Engineer: The target is a protein of the SprT-like family from Pseudomonadota, possibly just one domain of it. Its sequence is: MKKKKIVKDSYIVRTKKRILRDTIETEKKYTTNFKDIRNYFKIFNKSLFNNKLNPFNDVMIKRIVRGSGQCVEYISYRKGTNKFVLEMMPKYKNKMEFLNTLSHEMVHLWQQTIKKDTGNHNKLFFSFRNKFKRLNLKLSY

The starting binder is a nanobody, numbered sequentially along its chain: QVQLQESGGGLVQAGGSLRLSCAASGNIFNINNMGWYRQAPGKEREFVAAINTLEFTFYADSVKGRFTISRDNAKNTVYLQMNSLKPEDTAVYYCASGFGRYWGQGTQVTVSS

The two are predicted to dock like this:
Amino acid sequence: MKKKKIVKDSYIVRTKKRILRDTIETEKKYTTNFKDIRNYFKIFNKSLFNNKLNPFNDVMIKRIVRGSGQCVEYISYRKGTNKFVLEMMPKYKNKMEFLNTLSHEMVHLWQQTIKKDTGNHNKLFFSFRNKFKRLNLKLSY
Amino acid sequence: QVQLQESGGGLVQAGGSLRLSCAASGNIFNINNMGWYRQAPGKEREFVAAINTLEFTFYADSVKGRFTISRDNAKNTVYLQMNSLKPEDTAVYYCASGFGRYWGQGTQVTVSS
């Protein structure tokens, strides 16, 4: 039965078209906002993670000393319950860099919460490269 | 400094509903995750529900499908709608922010059979 494959391919194509439309202005600086983070988290969760990824426990927009985004693990001092916080910069070169950063940090969340991995840029992390390419996203260090 | 004020607790019969509110004030720019915990007599405080800045929600398995957390960012207030209440839901309910960094004083919920 190829019915499910056709529907999934159509969704991936539609998602790619949305990303291309939303990132057409490559020379316009992008100001990060919570609405876009929320909307694209849902889109990427479905298209990259089959809706299996739990949300970040919190999200902060703040200046970051190294890199363009972070998936920060907070160790609970009371009961060893780890929390994961997404940190995103207030501005990006363009919206494509914002989307690449968000999806990159979601792979780290997947590594640490679903796969129970260290969150390094390793073979497991880069196993998402083909999925990213299908959506016109770049997965890099 | 953040202050959290709970309201809406009370006595209700099994199968009933209550809506708890938690208003946040003070320096709230650094407290994005808000949630509810509860503590029954003789038991440890346990997680009930949380909502992050993006309005994604988290629930303990024991309350999924019965409780709904929401927030009104204009009022800096978080709500817990509790439906289909059971006697085992009886506890002091605490509002929390910052993953337990800030706590309210608690509100009693008592569910009679």

What does the site look like?

Analyst: On the target, F34, I37, R38, F41 and K42 form a helical face, beside a loop carrying P55, F56 and N57. Strands contribute D58 through K62, along with K83 and V85. The binder's CDR1 lies by target D58, CDR2 spans the helix and loop, and CDR3 reaches K83 and V85. Every structure and outcome here is computed, with a prediction model's rating of the interface, rather than an experiment, deciding each verdict.

Engineer: The first candidate combines F58V in CDR2 with F99L in CDR3. How does it fare?

Analyst: It is predicted to bind far worse. Binder F58 rests against target P55 and N57, and binder F99 against N57, K83 and V85. With smaller aliphatic side chains replacing both rings, the model cannot place the binder reliably. Lost packing is a plausible cause, but neither mutation can be singled out.

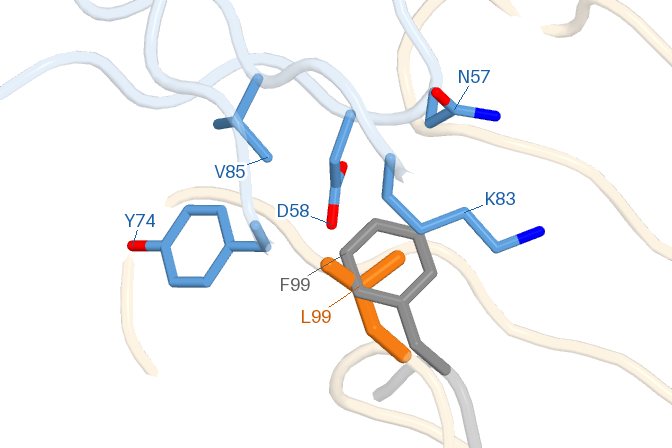
F99L is shown near target N57, K83 and V85, with the old side chain gray, the new one orange and the target's residues blue. Only one of the repeated predictions is pictured each time, with dashes for its possible hydrogen bonds; a bond that most other predictions lack is treated as absent in the text.

Engineer: What about N32G in CDR1?

Analyst: It is predicted to be tolerated, with no real change. Binder N32 leans on target D58 and hydrogen bonds to the V59 backbone, whereas glycine only grazes D58. Those contacts appear dispensable, and the starting design remains the baseline.

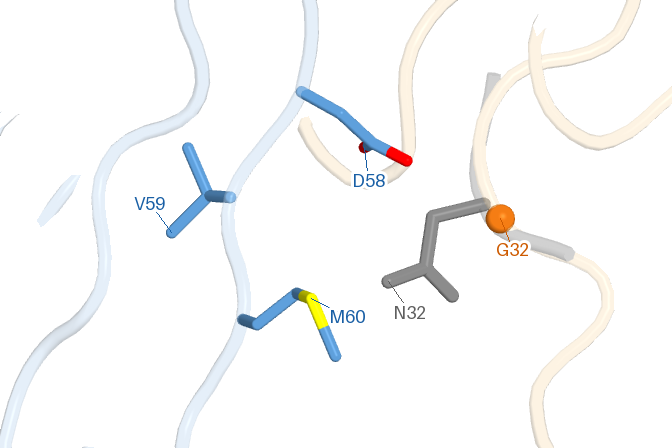
N32G is shown beside target D58, V59 and M60.

Engineer: And T53P in CDR2?

Analyst: That is expected to enhance affinity, and it becomes the baseline. Binder T53 touches target F34 and hydrogen bonds to D58 through both side chain and backbone. Proline gives up those bonds and packs against both residues, while binder N32 loosens its contact with D58. Its rigid, nonpolar ring may suit the neighboring aromatic side chain or steady the loop.

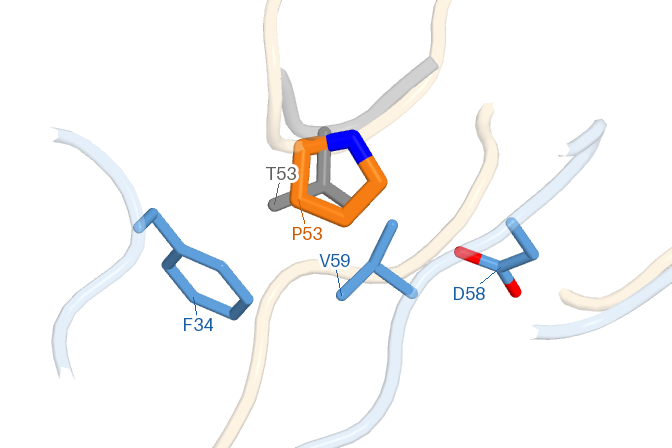
T53P is shown with target F34, D58 and V59.

Engineer: How does N33D in CDR1 do together with P53S?

Analyst: The pair is predicted to be severely damaging. Binder D33 keeps the packing and backbone bond to target D58, but loses the asparagine's bond to the N57 backbone and brings a negative charge close to D58. Binder S53 still touches F34 and adds hydrogen bonds to D58 and the V59 backbone. Charge repulsion, loss of the proline ring or both could outweigh those new bonds.

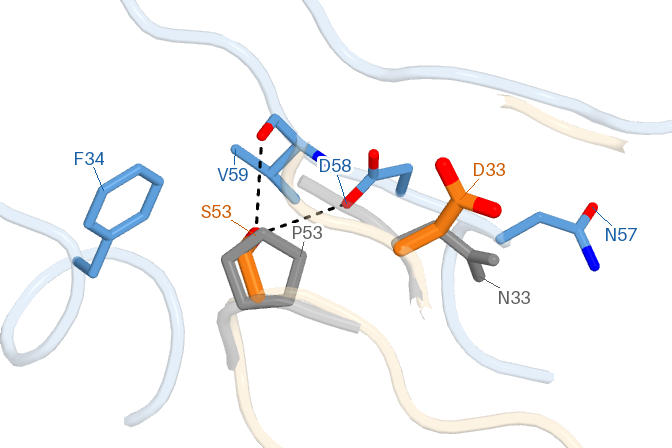
P53S and N33D are shown among target F34, N57, D58 and V59.

Engineer: What happens with F99G alone?

Analyst: It underperforms in silico. In this baseline, binder F99 lies across target N57, D58, K83 and V85, and glycine keeps no lasting contact with any of them. The ring probably earns its place by covering the valine and the nonpolar stem of the lysine.

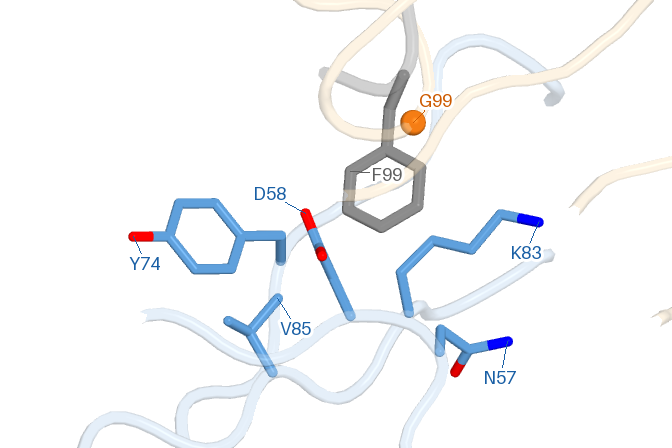
F99G is shown near target N57, D58, K83 and V85.

Engineer: Suppose N32Y is paired with F56I in CDR2.

Analyst: That candidate is greatly inferior by the score. Binder N32 only brushes target D58, V59 and M60, while binder F56 sits against F41, K42 and P55. No dependable pose emerges for the mutant. The bulky tyrosine may crowd the strand, or isoleucine may be a poor substitute for a flat ring.

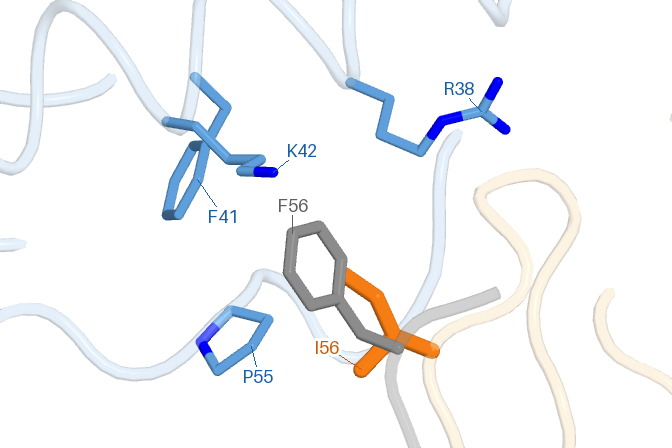
F56I is shown with target R38, F41, K42 and P55.

Engineer: What does N32G do in combination with N33E?

Analyst: Together they are predicted to bind better, and both enter the baseline. Binder G32 just skims target D58. Binder E33 retains the packing and backbone bond to D58 but drops the bond to the N57 backbone, so the contacts do not explain the gain. Glutamate is longer than aspartate and may hold its charge clear of D58. N32G alone was neutral, but that was before P53, so the credit stays with the pair.

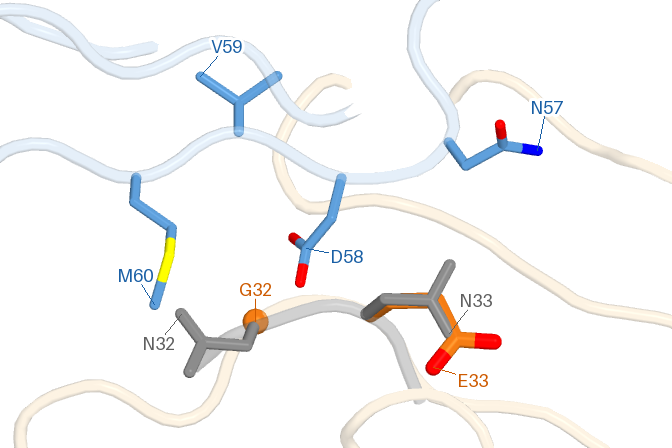
N33E and N32G are shown beside target N57, D58, V59 and M60.

Engineer: How about I28T in CDR1 with R101K in CDR3?

Analyst: Predicted binding is essentially unchanged, and the baseline stands. Neither binder position makes a sustained contact with the target before or after, which may be why the swaps matter so little.

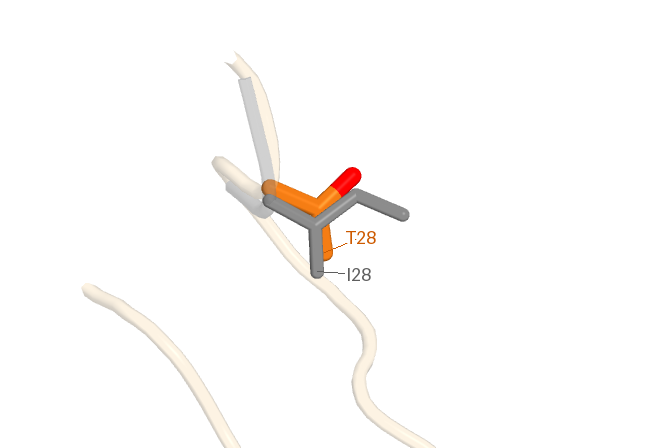
I28T is shown, with no target residue close enough to be drawn.

Engineer: And I28T by itself?

Analyst: It is also level with the baseline by the score, and is not kept. Neither isoleucine nor threonine engages the target, so this binder position seems indifferent to the added polarity.

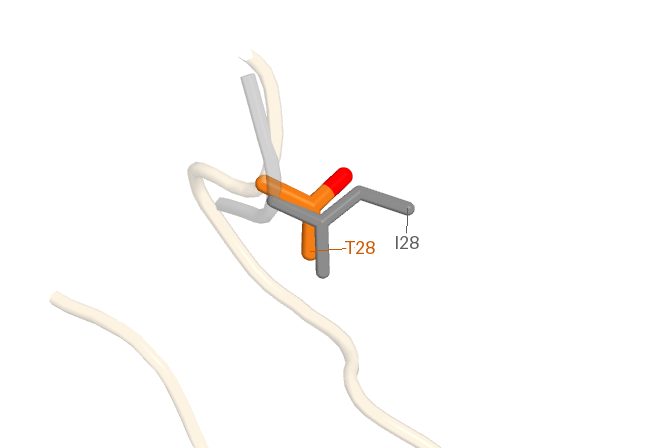
I28T is shown without any target residue in drawing range.

Engineer: What comes of P53V with L54F, both in CDR2?

Analyst: They are expected to reduce affinity sharply. Binder P53 contacts target F34, and binder L54 nestles among F34, I37, R38 and V59, with a backbone hydrogen bond to R38. The mutant has no trustworthy placement. Freeing the loop while enlarging its neighboring side chain could spoil the fit, though either change might suffice.

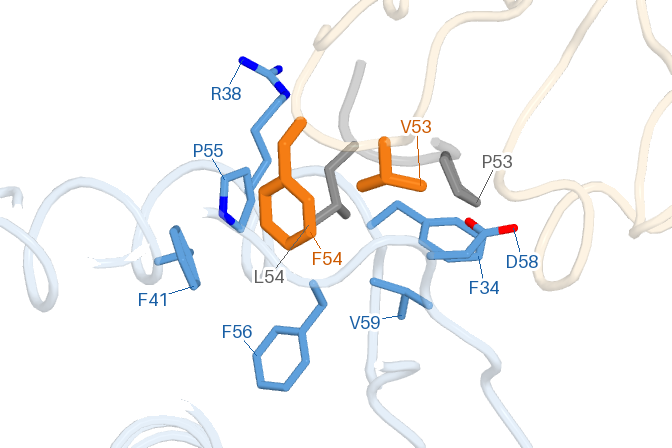
L54F and P53V are shown near target F34, R38, F41 and V59.

Engineer: Take E33Q together with L54Q.

Analyst: This candidate underperforms badly in silico, and again the model settles on no convincing pose. Binder E33, which lies against target D58, loses its charge. Binder L54 becomes a polar amide in the largely nonpolar pocket of F34, I37 and V59. That seems the likelier problem, but the pair does not separate them.

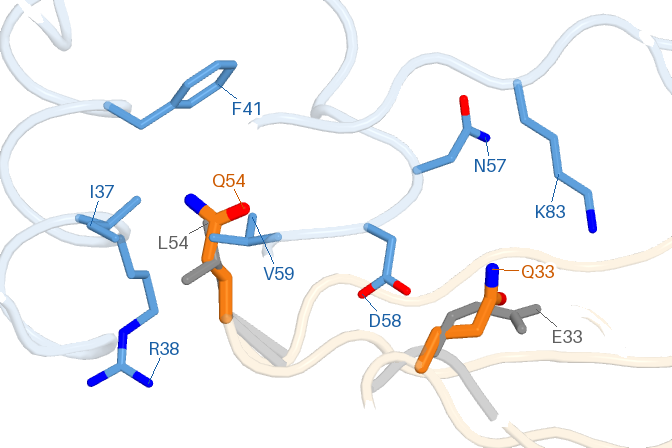
L54Q and E33Q are shown with target I37, R38, D58 and V59.

Engineer: What about F29D in CDR1 with G98K in CDR3?

Analyst: The combination is predicted to be advantageous, and both mutations join the baseline. Binder position 29 makes no steady target contact as either residue. Position 98 goes from no contact to lightly touching target D58 and M60. The lysine may complement the charge of D58, but such faint contacts cannot establish that or say which mutation helps.

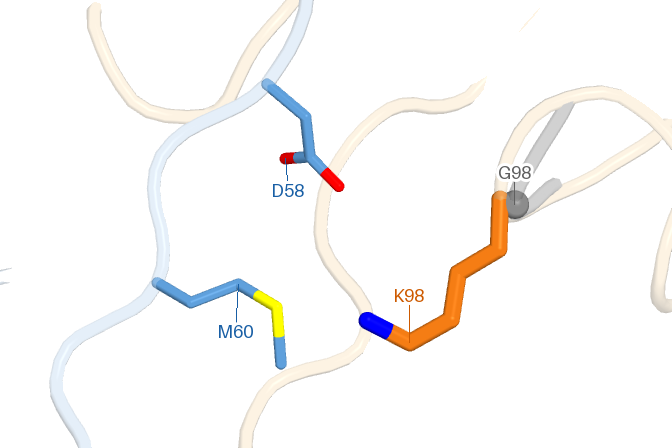
G98K is shown next to target D58 and M60.

Engineer: How does E33A fare with F56W?

Analyst: It is predicted to bind worse. Binder A33 preserves the glutamate's packing and backbone bond to target D58. Binder F56 spans target R38, F41, K42 and P55, whereas tryptophan keeps F41 and P55, gains the target's own F56, and leaves R38 and K42. Binder N52 gains a bond to the target N57 backbone and binder K98 packs against M60, but binder F99 slips off V85.

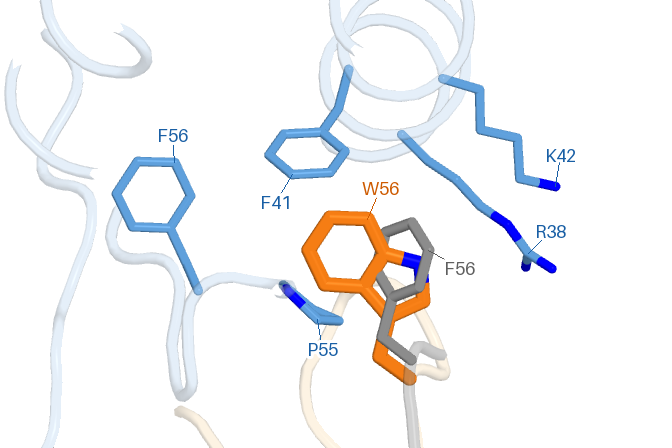
F56W is shown among target R38, F41, K42, P55 and F56.

Engineer: And F56W without the alanine?

Analyst: Alone it is far inferior by the score. Binder W56 again trades target R38 and K42 for target F56, and the extra bond from binder N52 to the N57 backbone does not rescue it. The larger ring apparently fits the helical face less well. E33A seems to soften this penalty, which cautions against treating the glutamate as essential.

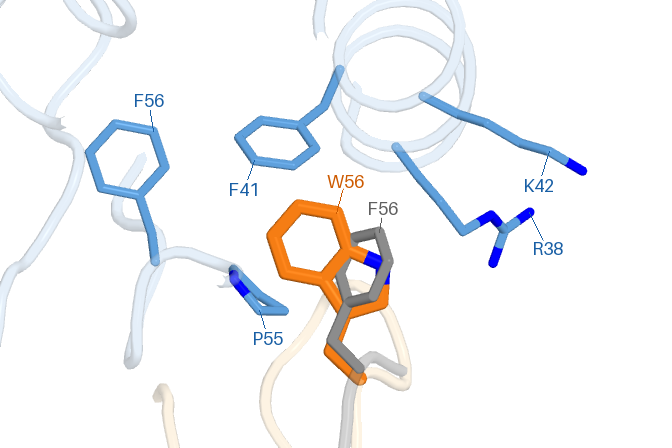
F56W is shown with target R38, F41, K42, P55 and F56.

Engineer: What does L54M do?

Analyst: It is expected to reduce affinity. Binder M54 still reaches target I37, R38 and V59, but misses the leucine's contact with F34. Methionine is similarly hydrophobic, so the pocket probably favors leucine's branched shape.

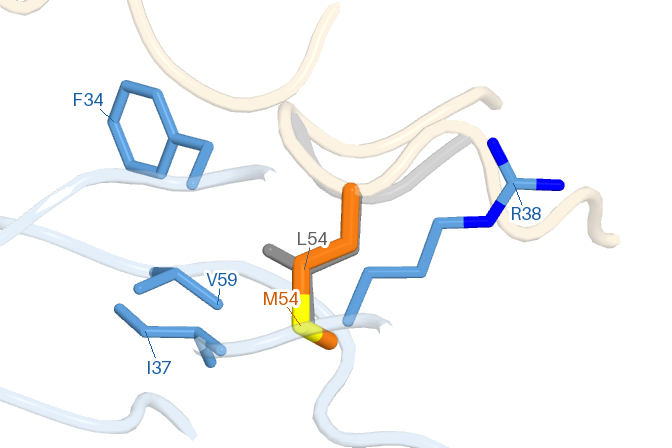
L54M is shown amid target F34, I37, R38 and V59.

Engineer: And L54F alone?

Analyst: That is predicted to be highly damaging. Binder F54 likewise keeps target I37, R38 and V59 and loses F34, and now binder F56 also comes away from R38. The rigid ring seems to disturb its neighbor as well as its own fit. It could account for the earlier drop with P53V, leaving the valine's effect unknown.

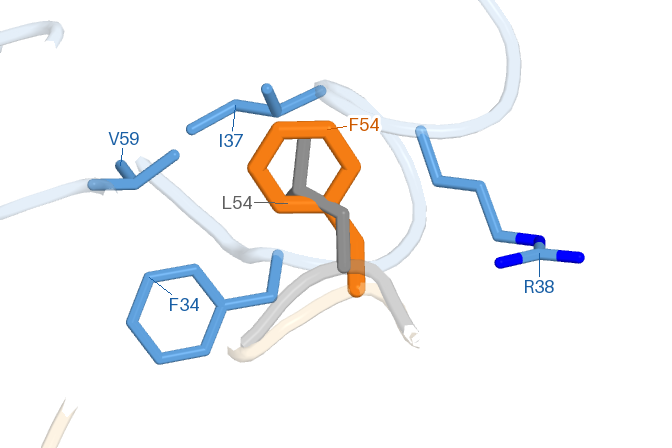
L54F is shown amid target F34, I37, R38 and V59.

Engineer: How does N52Y in CDR2 turn out?

Analyst: It is predicted to bind much worse. Binder N52 hydrogen bonds to the backbone of target F56, and with tyrosine there the model finds no credible arrangement. A compact amide can approach a backbone closely, whereas the large ring probably forfeits that bond and crowds the loop.

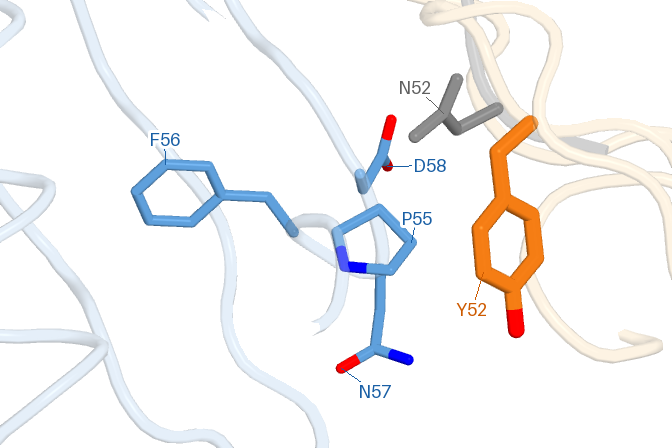
N52Y is shown beside target P55, F56, N57 and D58.

Engineer: What about N30D in CDR1?

Analyst: It is predicted to be tolerated without any gain, so the baseline stays. Binder N30 hydrogen bonds to the backbone of target I61, while aspartate holds no lasting contact. That bond appears to contribute little.

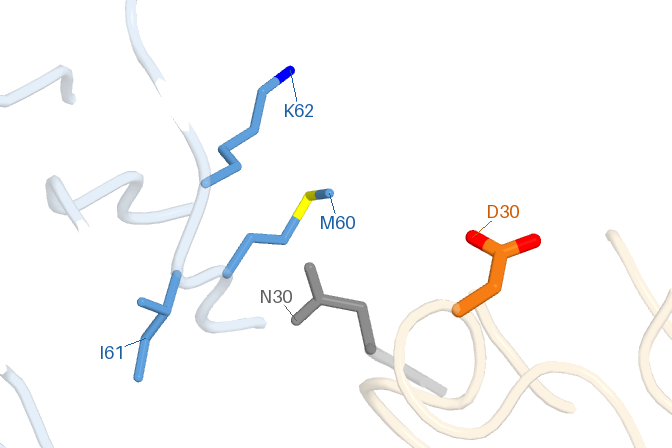
N30D is shown near target M60, I61 and K62.

Engineer: Which design comes out best overall?

Analyst: The one carrying F29D, N32G, N33E, T53P and G98K. It is predicted to bind far better than the start, with a confidently modelled interface. Its sequence is: QVQLQESGGGLVQAGGSLRLSCAASGNIDNIGEMGWYRQAPGKEREFVAAINPLEFTFYADSVKGRFTISRDNAKNTVYLQMNSLKPEDTAVYYCASKFGRYWGQGTQVTVSS

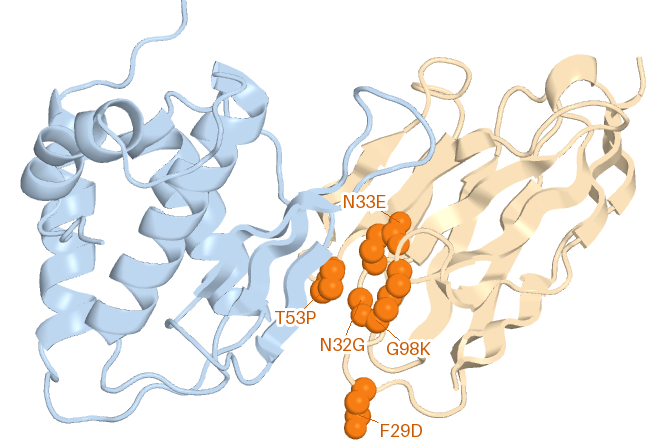
The whole final complex is shown with the target pale blue, the binder pale orange and the side chains that differ from the start as orange spheres.

Engineer: So what does this target want from a binder?

Analyst: The predictions favor a closely fitted CDR2. That means a compact amide at binder position 52 for the target F56 backbone, proline at 53 against F34 and D58, leucine at 54 among F34, I37, R38 and V59, and phenylalanine at 56 across R38, F41, K42 and P55. They also favor the CDR3 ring of F99 over target K83 and V85. Binder F58 covers target P55 and N57, though its value is never isolated.

Near target D58, the favored changes come as pairs: binder G32 with E33, and K98 with the noncontacting D29. Binder positions 28, 30 and 101 accept the swaps tried. The predictions argue against larger rings at 52, 54 or 56, methionine at 54, and stripping the side chain from 99, and less firmly against aspartate at 33 or a polar residue at 54. Here they reward well-shaped packing more consistently than extra hydrogen bonds.